Mutating a nanobody against a metal-dependent hydrolase

Our target is a metal-dependent hydrolase, possibly just one domain of it: MKLKPLGIGSAFNSQEYGNNSWYFLKNNKIFIIDCGSTVFNTFKEKGLDKYESVNVIITHLHTDHIGSLGTLIEYLFYVKGLKPDIITDIHLKKIYVHY

Our starting binder is this nanobody, numbered sequentially along its chain: QVQLVESGGRLVQTGGSLRLSCAASGDISNTYSVGWFRQAPGKEREFVAAIRWSDDILYYADSVAGRFTISRDNAKNTVALQMNSLKPEDTAIYYCAALKLLSYGDWYAYWGQGTQVTVSS

The predicted pose of the binder on its target:
């Protein structure tokens, strides 16, 4: 798994560095880690909307980690006709403890 | 659950105008945006227009931009689609959809039953 940046800033320097966010590719799917306010624009700018399976992992429910999540879901649903999966701590916990 | 009911679909001539309405009832909490899709026979459902609830940001498909206008009436929980300069290729079943975004990243889409628009030459 190779992590690639979508932003490396903190909550207070996101205009210069973008909100902290990373992505990786697996089995022709994109996995995005956090979706702060700058992340949607960077996602589009990098052409990452070409993937038909979009998965967003949310590590914290602060605005610097979810600030553009609604916009991303809206874009993927209306413009791309996709149904992105949003994965939080609760959902990750449920997935990993299934036995 | 939110319920969506479309109305206003009918037969109109090319170049005519038509106004569709989408009435939302039931649990409308956490509605993030409402939009319109359409599906012609034998084709995939396609996006038409959407309006975001919090700030009225509008989205239009390129095929309808400049001809269609989406708007909402908060007092009546309705979203309208004004369709002008109608063409035969606008013939479709028009569906209203509501996008709900909950805390913690959960989201849902809800669909109406559709209203038929037919544009004759």

Every structure and binding outcome here comes from computation, and none has been measured.

1. We begin with L101A and Y104V in the binder's third binding loop, CDR3. In the starting design, our first baseline, L101 grazes the target's G70 and I73, while Y104 rests against its L61. Taken alone, this variant is predicted to bind far less tightly than the baseline. It has no reliable placement on the target, so we have no new contacts to inspect. Both side chains shrink, but we cannot tell which change matters, and we keep neither.

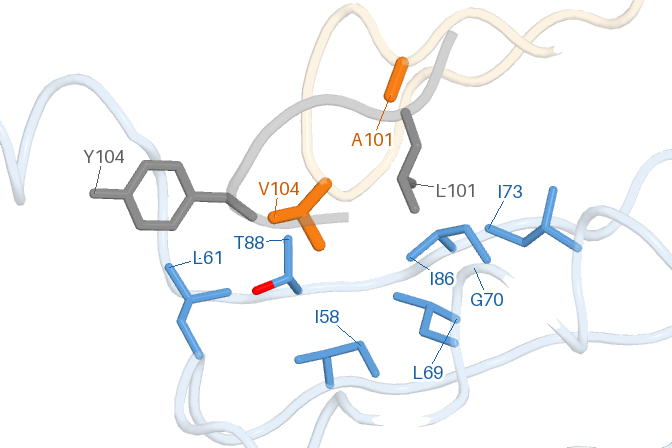
Binder mutations L101A and Y104V near target L61, G70 and I73, with old side chains in gray, new ones in orange and target residues in blue. Each close-up shows one of several predicted models, with close polar atoms joined by dashes; the description keeps to bonds found in a majority of the models.

2. Next come R52Y and Y104K. In CDR2, R52 forms a hydrogen bond with target T71 and a salt bridge with target E74; Y104 touches target L61. Following these mutations, the binder is expected to bind much more weakly, and the baseline stays. No convincing complex emerges. Tyrosine cannot supply the positive charge that pairs with E74, which is a plausible cause, although Y104K may contribute.

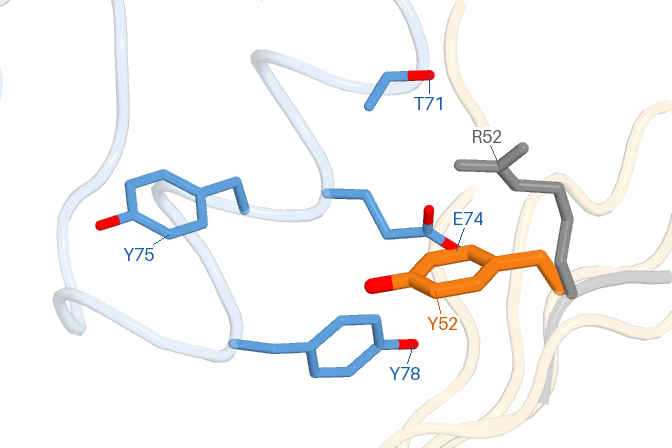
R52Y, laid onto the baseline pose, near target T71, E74, Y75 and Y78.

3. This step pairs V34W with W107F. V34, in CDR1, only brushes target Y78. W107, in CDR3, lies against target I73, F77, K83 and P84 and hydrogen-bonds to the P84 backbone. Benchmarked against the baseline, the variant ranks far lower for predicted binding. Its position is unresolved. Phenylalanine lacks the ring NH that lets tryptophan donate that bond, and a bulky residue at 34 could disturb the nanobody's core, so either mutation might be responsible.

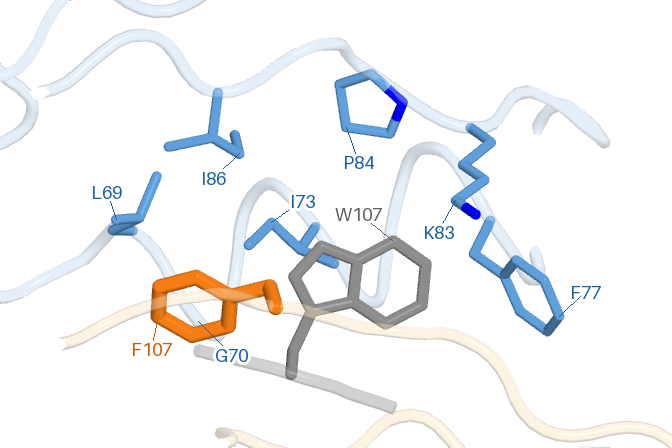
W107F among target I73, F77, K83, P84 and I86.

4. Now consider R52K, Y59H and G105S. R52 engages target T71 and E74, Y59 both touches and hydrogen-bonds to E74, and G105 skims target L69 and I86. With these mutations, the binder likely ranks far below the baseline in predicted affinity. We get no dependable structure, so contacts cannot explain the drop. Each substitution looks fairly mild, and lysine even keeps the charge, yet the combination fares badly.

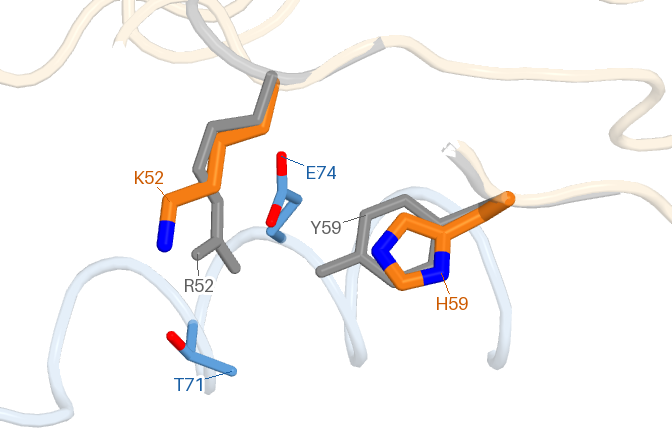
Y59H and R52K, overlaid on the baseline pose, beside target T71 and E74.

5. Here R52K is joined by S33R. The small CDR1 residue S33 hydrogen-bonds to target E74 and Y78, while R52 reaches the same glutamate and target T71. The direction of predicted binding is sharply downward, and the variant finds no clear seat on the target. Arginine might seem a natural partner for E74, but it may be too large for the space serine occupies. This pair does not isolate its effect.

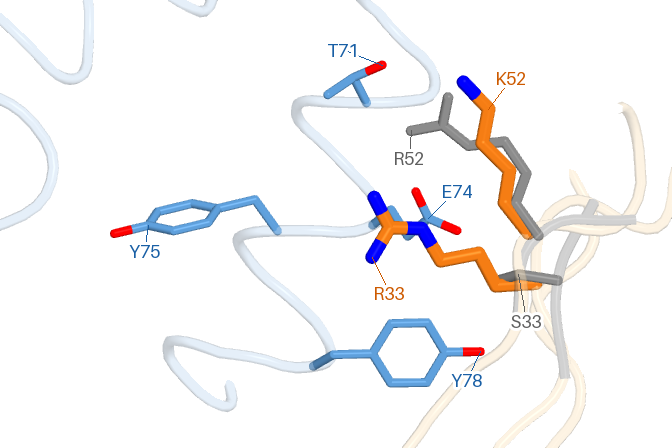
S33R and R52K, placed on the baseline pose, with target T71, E74, Y75 and Y78.

6. Two changes are made to the binder: S33D and L99P. S33 bonds to target E74 and Y78, and L99, in CDR3, leans on target I73 and E74. The computed outcome for binding is a steep decline. Without a trustworthy complex, we can only reason from chemistry: aspartate would put a negative charge beside E74, and proline could distort the base of CDR3.

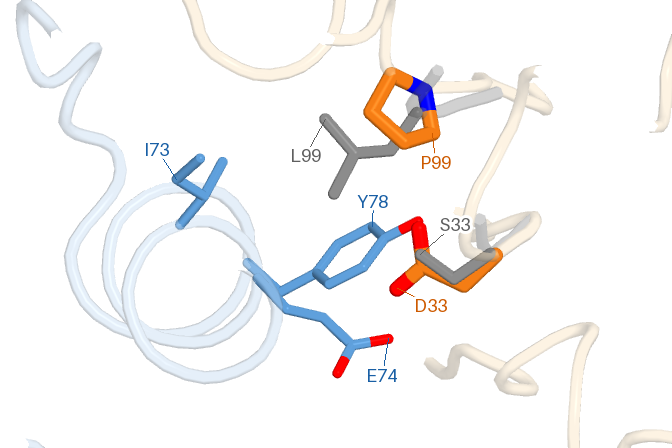
S33D and L99P, superimposed on the baseline pose, near target I73, E74 and Y78.

7. We turn to L101G and A109Y, both in CDR3. L101 makes glancing contact with target G70 and I73, and A109 sits against target F77. Taken alone, this variant is modelled as binding far less tightly than the baseline. How it would dock is unclear. Tyrosine may overcrowd F77, which binder F37, W107 and W111 already surround, while glycine removes a hydrophobic side chain and may loosen the loop.

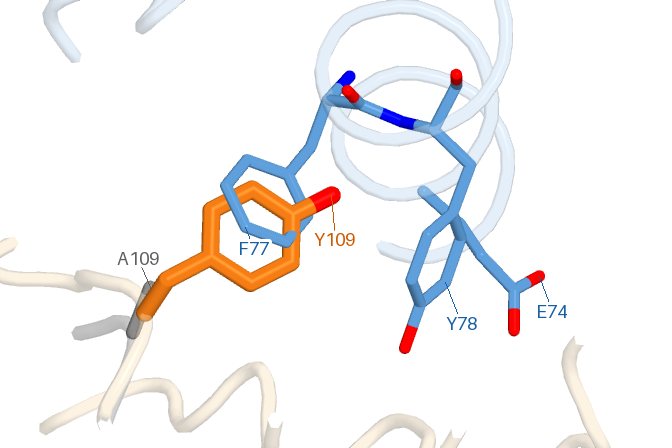
A109Y, laid onto the baseline pose, beside target E74, F77 and Y78.

8. This step combines R52E, Y59K and L99A. All three original residues contact target E74; R52 also bonds to target T71, and L99 meets target I73. Following these mutations, the binder is predicted to bind much more weakly. No credible arrangement appears. Reversing the charge at 52 would turn attraction to E74 into repulsion, which seems a likely contributor, though the other mutations may share the blame.

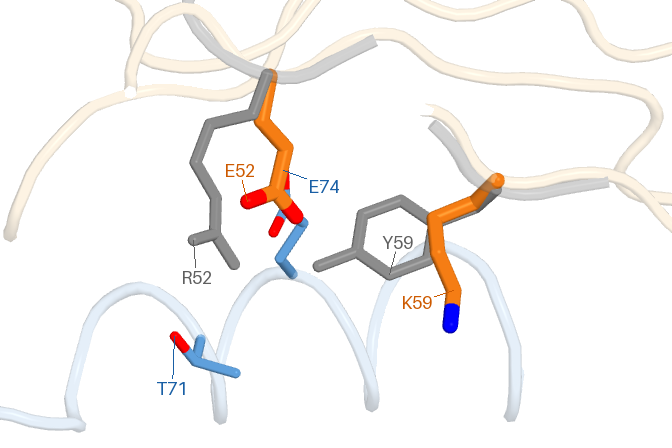
R52E and Y59K, overlaid on the baseline pose, with target T71 and E74.

9. Still working from the starting design, we have Y104N and G105N. Y104 rests on target L61, and G105 lightly touches target L69 and I86. Benchmarked against the baseline, the variant ranks far lower for computed binding. Its placement is too uncertain to read contacts from. Two polar amides may suit this hydrophobic patch poorly, or the pair may change the shape of the loop.

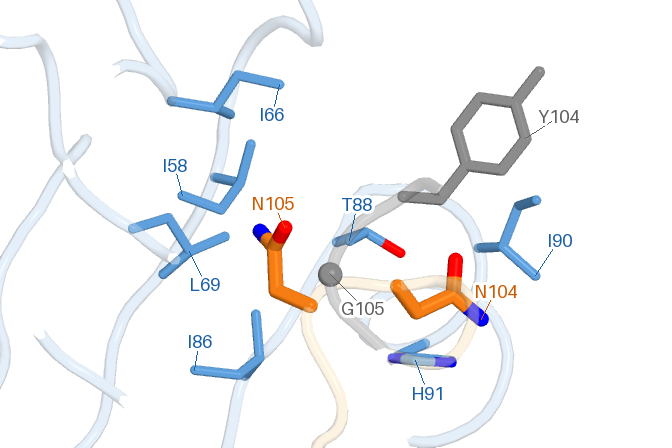
Y104N and G105N, placed on the baseline pose, near target L69, I86, T88 and I90.

10. Now we take Y32F and W53R. In CDR1, Y32 lies against target G70 and E74, whereas W53, in CDR2, has no consistent contact. With these mutations, the binder likely ranks above the baseline in predicted affinity, and we carry both forward. F32 keeps the old contacts and adds target I73, while R53 stays uninvolved. Binder R52 now also presses against E74, L99 trades target I73 for F77 and Y78, and Y104 leaves target L61. Removing the hydroxyl may let the ring settle against the nonpolar part of the target helix, but we cannot separate that from W53R.

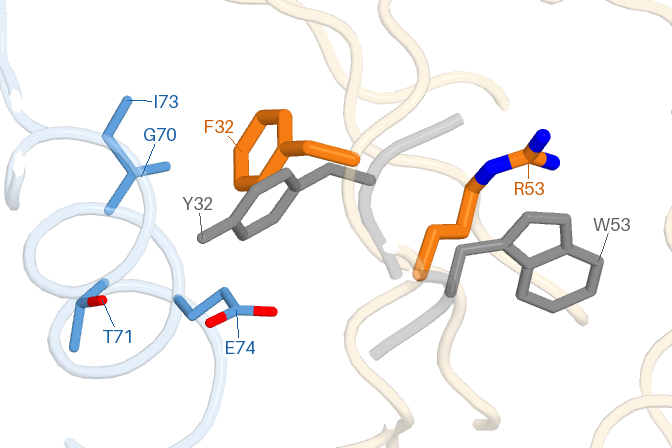
Y32F and W53R with target G70, T71, I73 and E74.

11. On this new baseline come L58F and Y104S. L58, in CDR2, makes no lasting contact, and Y104 now lies against target I90 and H91. The direction of predicted binding is upward, so both mutations join the baseline. F58 stays off the target, S104 makes a hydrogen bond involving backbone with target T88, and binder L101 settles onto target I73. A small polar residue may let CDR3 sit more snugly, although an indirect effect of F58 is also possible.

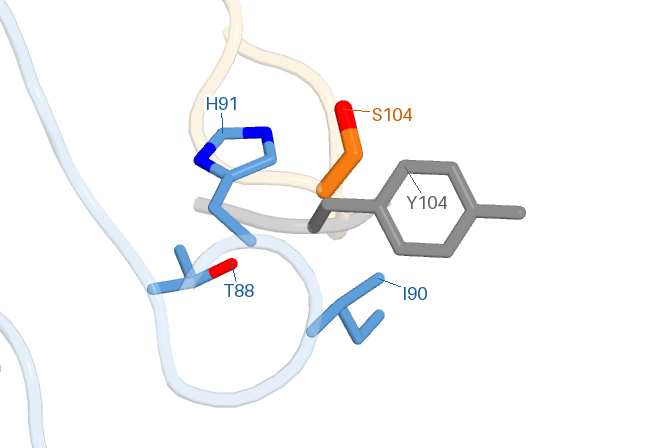
Y104S beside target T88, I90 and H91.

12. Three changes are made: S33G, A50R and Y59N. S33 hydrogen-bonds to target E74 and Y78, A50 in CDR2 touches Y78, and Y59 bonds to E74. The predicted outcome for binding is a decline, and we keep the baseline. R50 does form a salt bridge with E74, but G33 retains only faint contact and N59 disengages. The binder shifts, gaining contacts from A97 to target Y78 and from L101 to target L92 and I95, while R52 loses its bond to T71 and its salt bridge. The new interactions apparently fail to repay the loss of the old polar network.

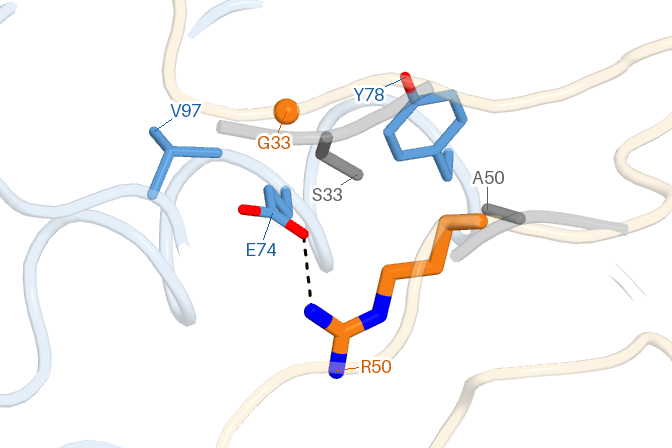
S33G and A50R near target E74, Y78 and V97.

13. Back in CDR3, we have S104W, G105D and W107Y. S104 bonds to target T88, G105 grazes target I86 and T88, and W107 spans target I73, F77, K83 and P84. Taken alone, this variant is expected to bind far less tightly than the baseline. No well-defined complex results. As in step 3, a smaller ring may fail to reproduce tryptophan's broad contact and its bond to the P84 backbone, though added bulk at 104 or charge at 105 could also matter.

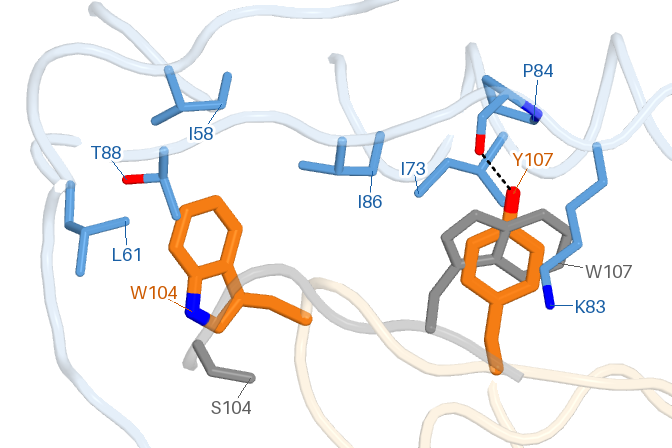
W107Y and S104W among target L61, I73, K83, P84, I86 and T88.

14. Next are T31I, R52K and L101F. T31, in CDR1, has no regular partner, R52 engages target T71 and E74, and L101 touches target I73. Following these mutations, the binder is predicted to bind more strongly, and all three enter the baseline. K52 preserves the hydrogen bond and salt bridge, F101 reaches target L69 as well as I73, and I31 remains out of contact. Binder W107 adds target I86, while F32 and L99 release E74. Fuller coverage of the hydrophobic surface may explain the gain, though no mutation is isolated. Lysine evidently can serve at 52, which suggests that steps 4 and 5 suffer from its companions or its context.

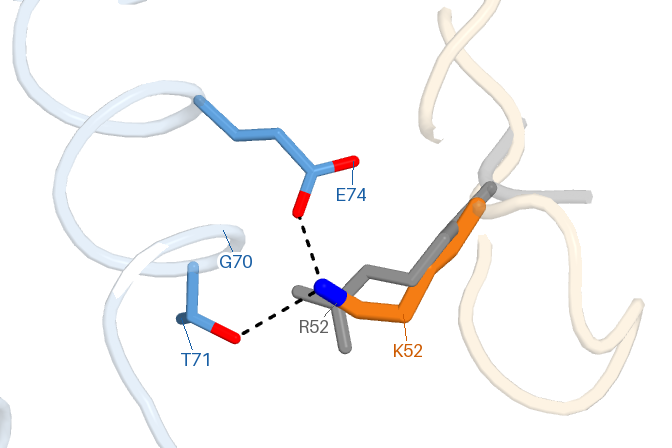
R52K beside target G70, T71 and E74.

15. This step brings Y59S, S104H and G105L. Y59 touches and hydrogen-bonds to target E74, S104 now only brushes target T88, and G105 skims target I86 and T88. Benchmarked against the baseline, the variant ranks lower for predicted binding, so we set it aside. H104 reaches target L61, L105 nestles among target I58, L61, I86 and T88, and binder F32 and L99 regain E74. S59, however, loses hold of the target. That loss may outweigh the extra packing, or the larger loop residues may introduce strain.

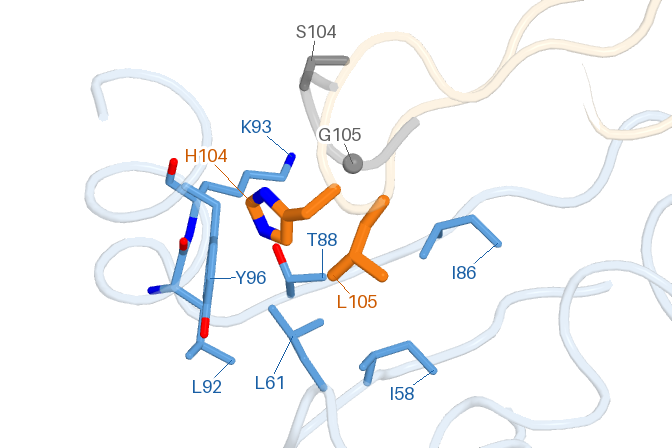
G105L and S104H among target I58, L61, I86 and T88.

16. Consider Y59E with Y108R. Y59 bonds to target E74, and Y108, in CDR3, makes no persistent contact. With these mutations, the binder likely ranks alongside the baseline in predicted affinity, and we do not adopt them. E59 gives up E74 and merely grazes target V79. The binder shifts, bringing its F58 against target E74, Y75 and Y78. That aromatic contact may compensate, so the tyrosine at 59 appears replaceable when something else covers this part of the target.

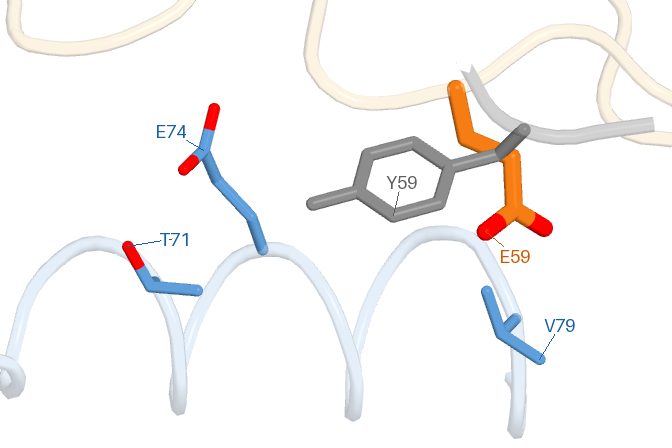
Y59E with target T71, E74 and V79.

17. Now take S33I and K52Y. S33 fits against target E74 and Y78 and hydrogen-bonds to both, while K52 bonds to target T71 and pairs with the charge of E74. The direction of predicted binding is steeply downward, and the baseline stands. The variant cannot be placed with confidence. Isoleucine lacks serine's hydroxyl and tyrosine lacks lysine's charge, so together they probably dismantle much of the network around E74.

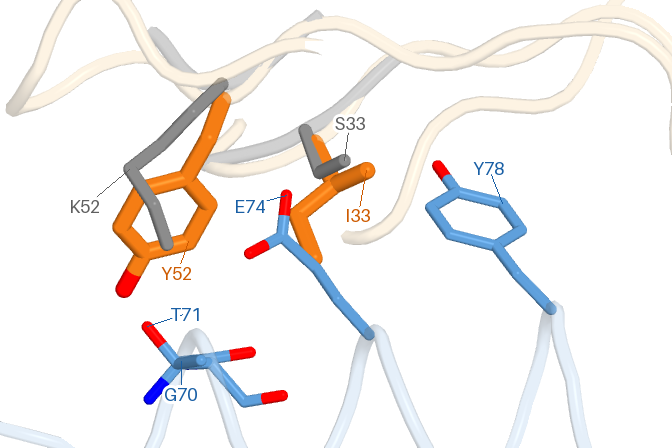
K52Y and S33I, laid onto the baseline pose, near target G70, T71, E74 and Y78.

The best design overall comes from step 14 and carries T31I, Y32F, R52K, W53R, L58F, L101F and Y104S. It ranks far above the start for predicted binding, and its interface is modelled with moderate confidence.

Here is its sequence: QVQLVESGGRLVQTGGSLRLSCAASGDISNIFSVGWFRQAPGKEREFVAAIKRSDDIFYYADSVAGRFTISRDNAKNTVALQMNSLKPEDTAIYYCAALKFLSSGDWYAYWGQGTQVTVSS

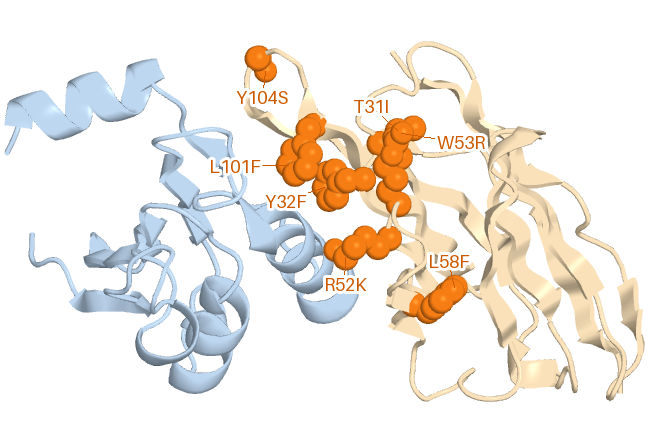
The whole final complex, with the target in pale blue, the binder in pale orange and side chains that differ from the start as orange spheres.

So what does this target want from a binder? The predictions favor a polar network around target E74. On the binder, that means a small hydroxyl-bearing serine at 33, which also bonds to target Y78, and a positive lysine or arginine at 52, which also reaches target T71. Tyrosine at 59 adds a further bond to E74.

They also favor hydrophobic cover along the target helix. Binder F37, L99, W107, A109 and W111 surround target F77, while F37, F47, A50 and L99 meet target Y78, helped by a backbone hydrogen bond from binder G35. Phenylalanines at 32 and 101 cover target L69, G70 and I73. Tryptophan at 107 extends this surface to target I86 and bonds to the P84 backbone, and a small serine suits 104.

Because the mutations always come in groups, the warnings are inferences. The predictions favor avoiding bulk or charge at 33, loss of the positive charge at 52, proline at 99, smaller residues at 101 or 107, and large rings at 34 or 109. Above all, they favor adding hydrophobic contact while leaving the network around target E74 intact.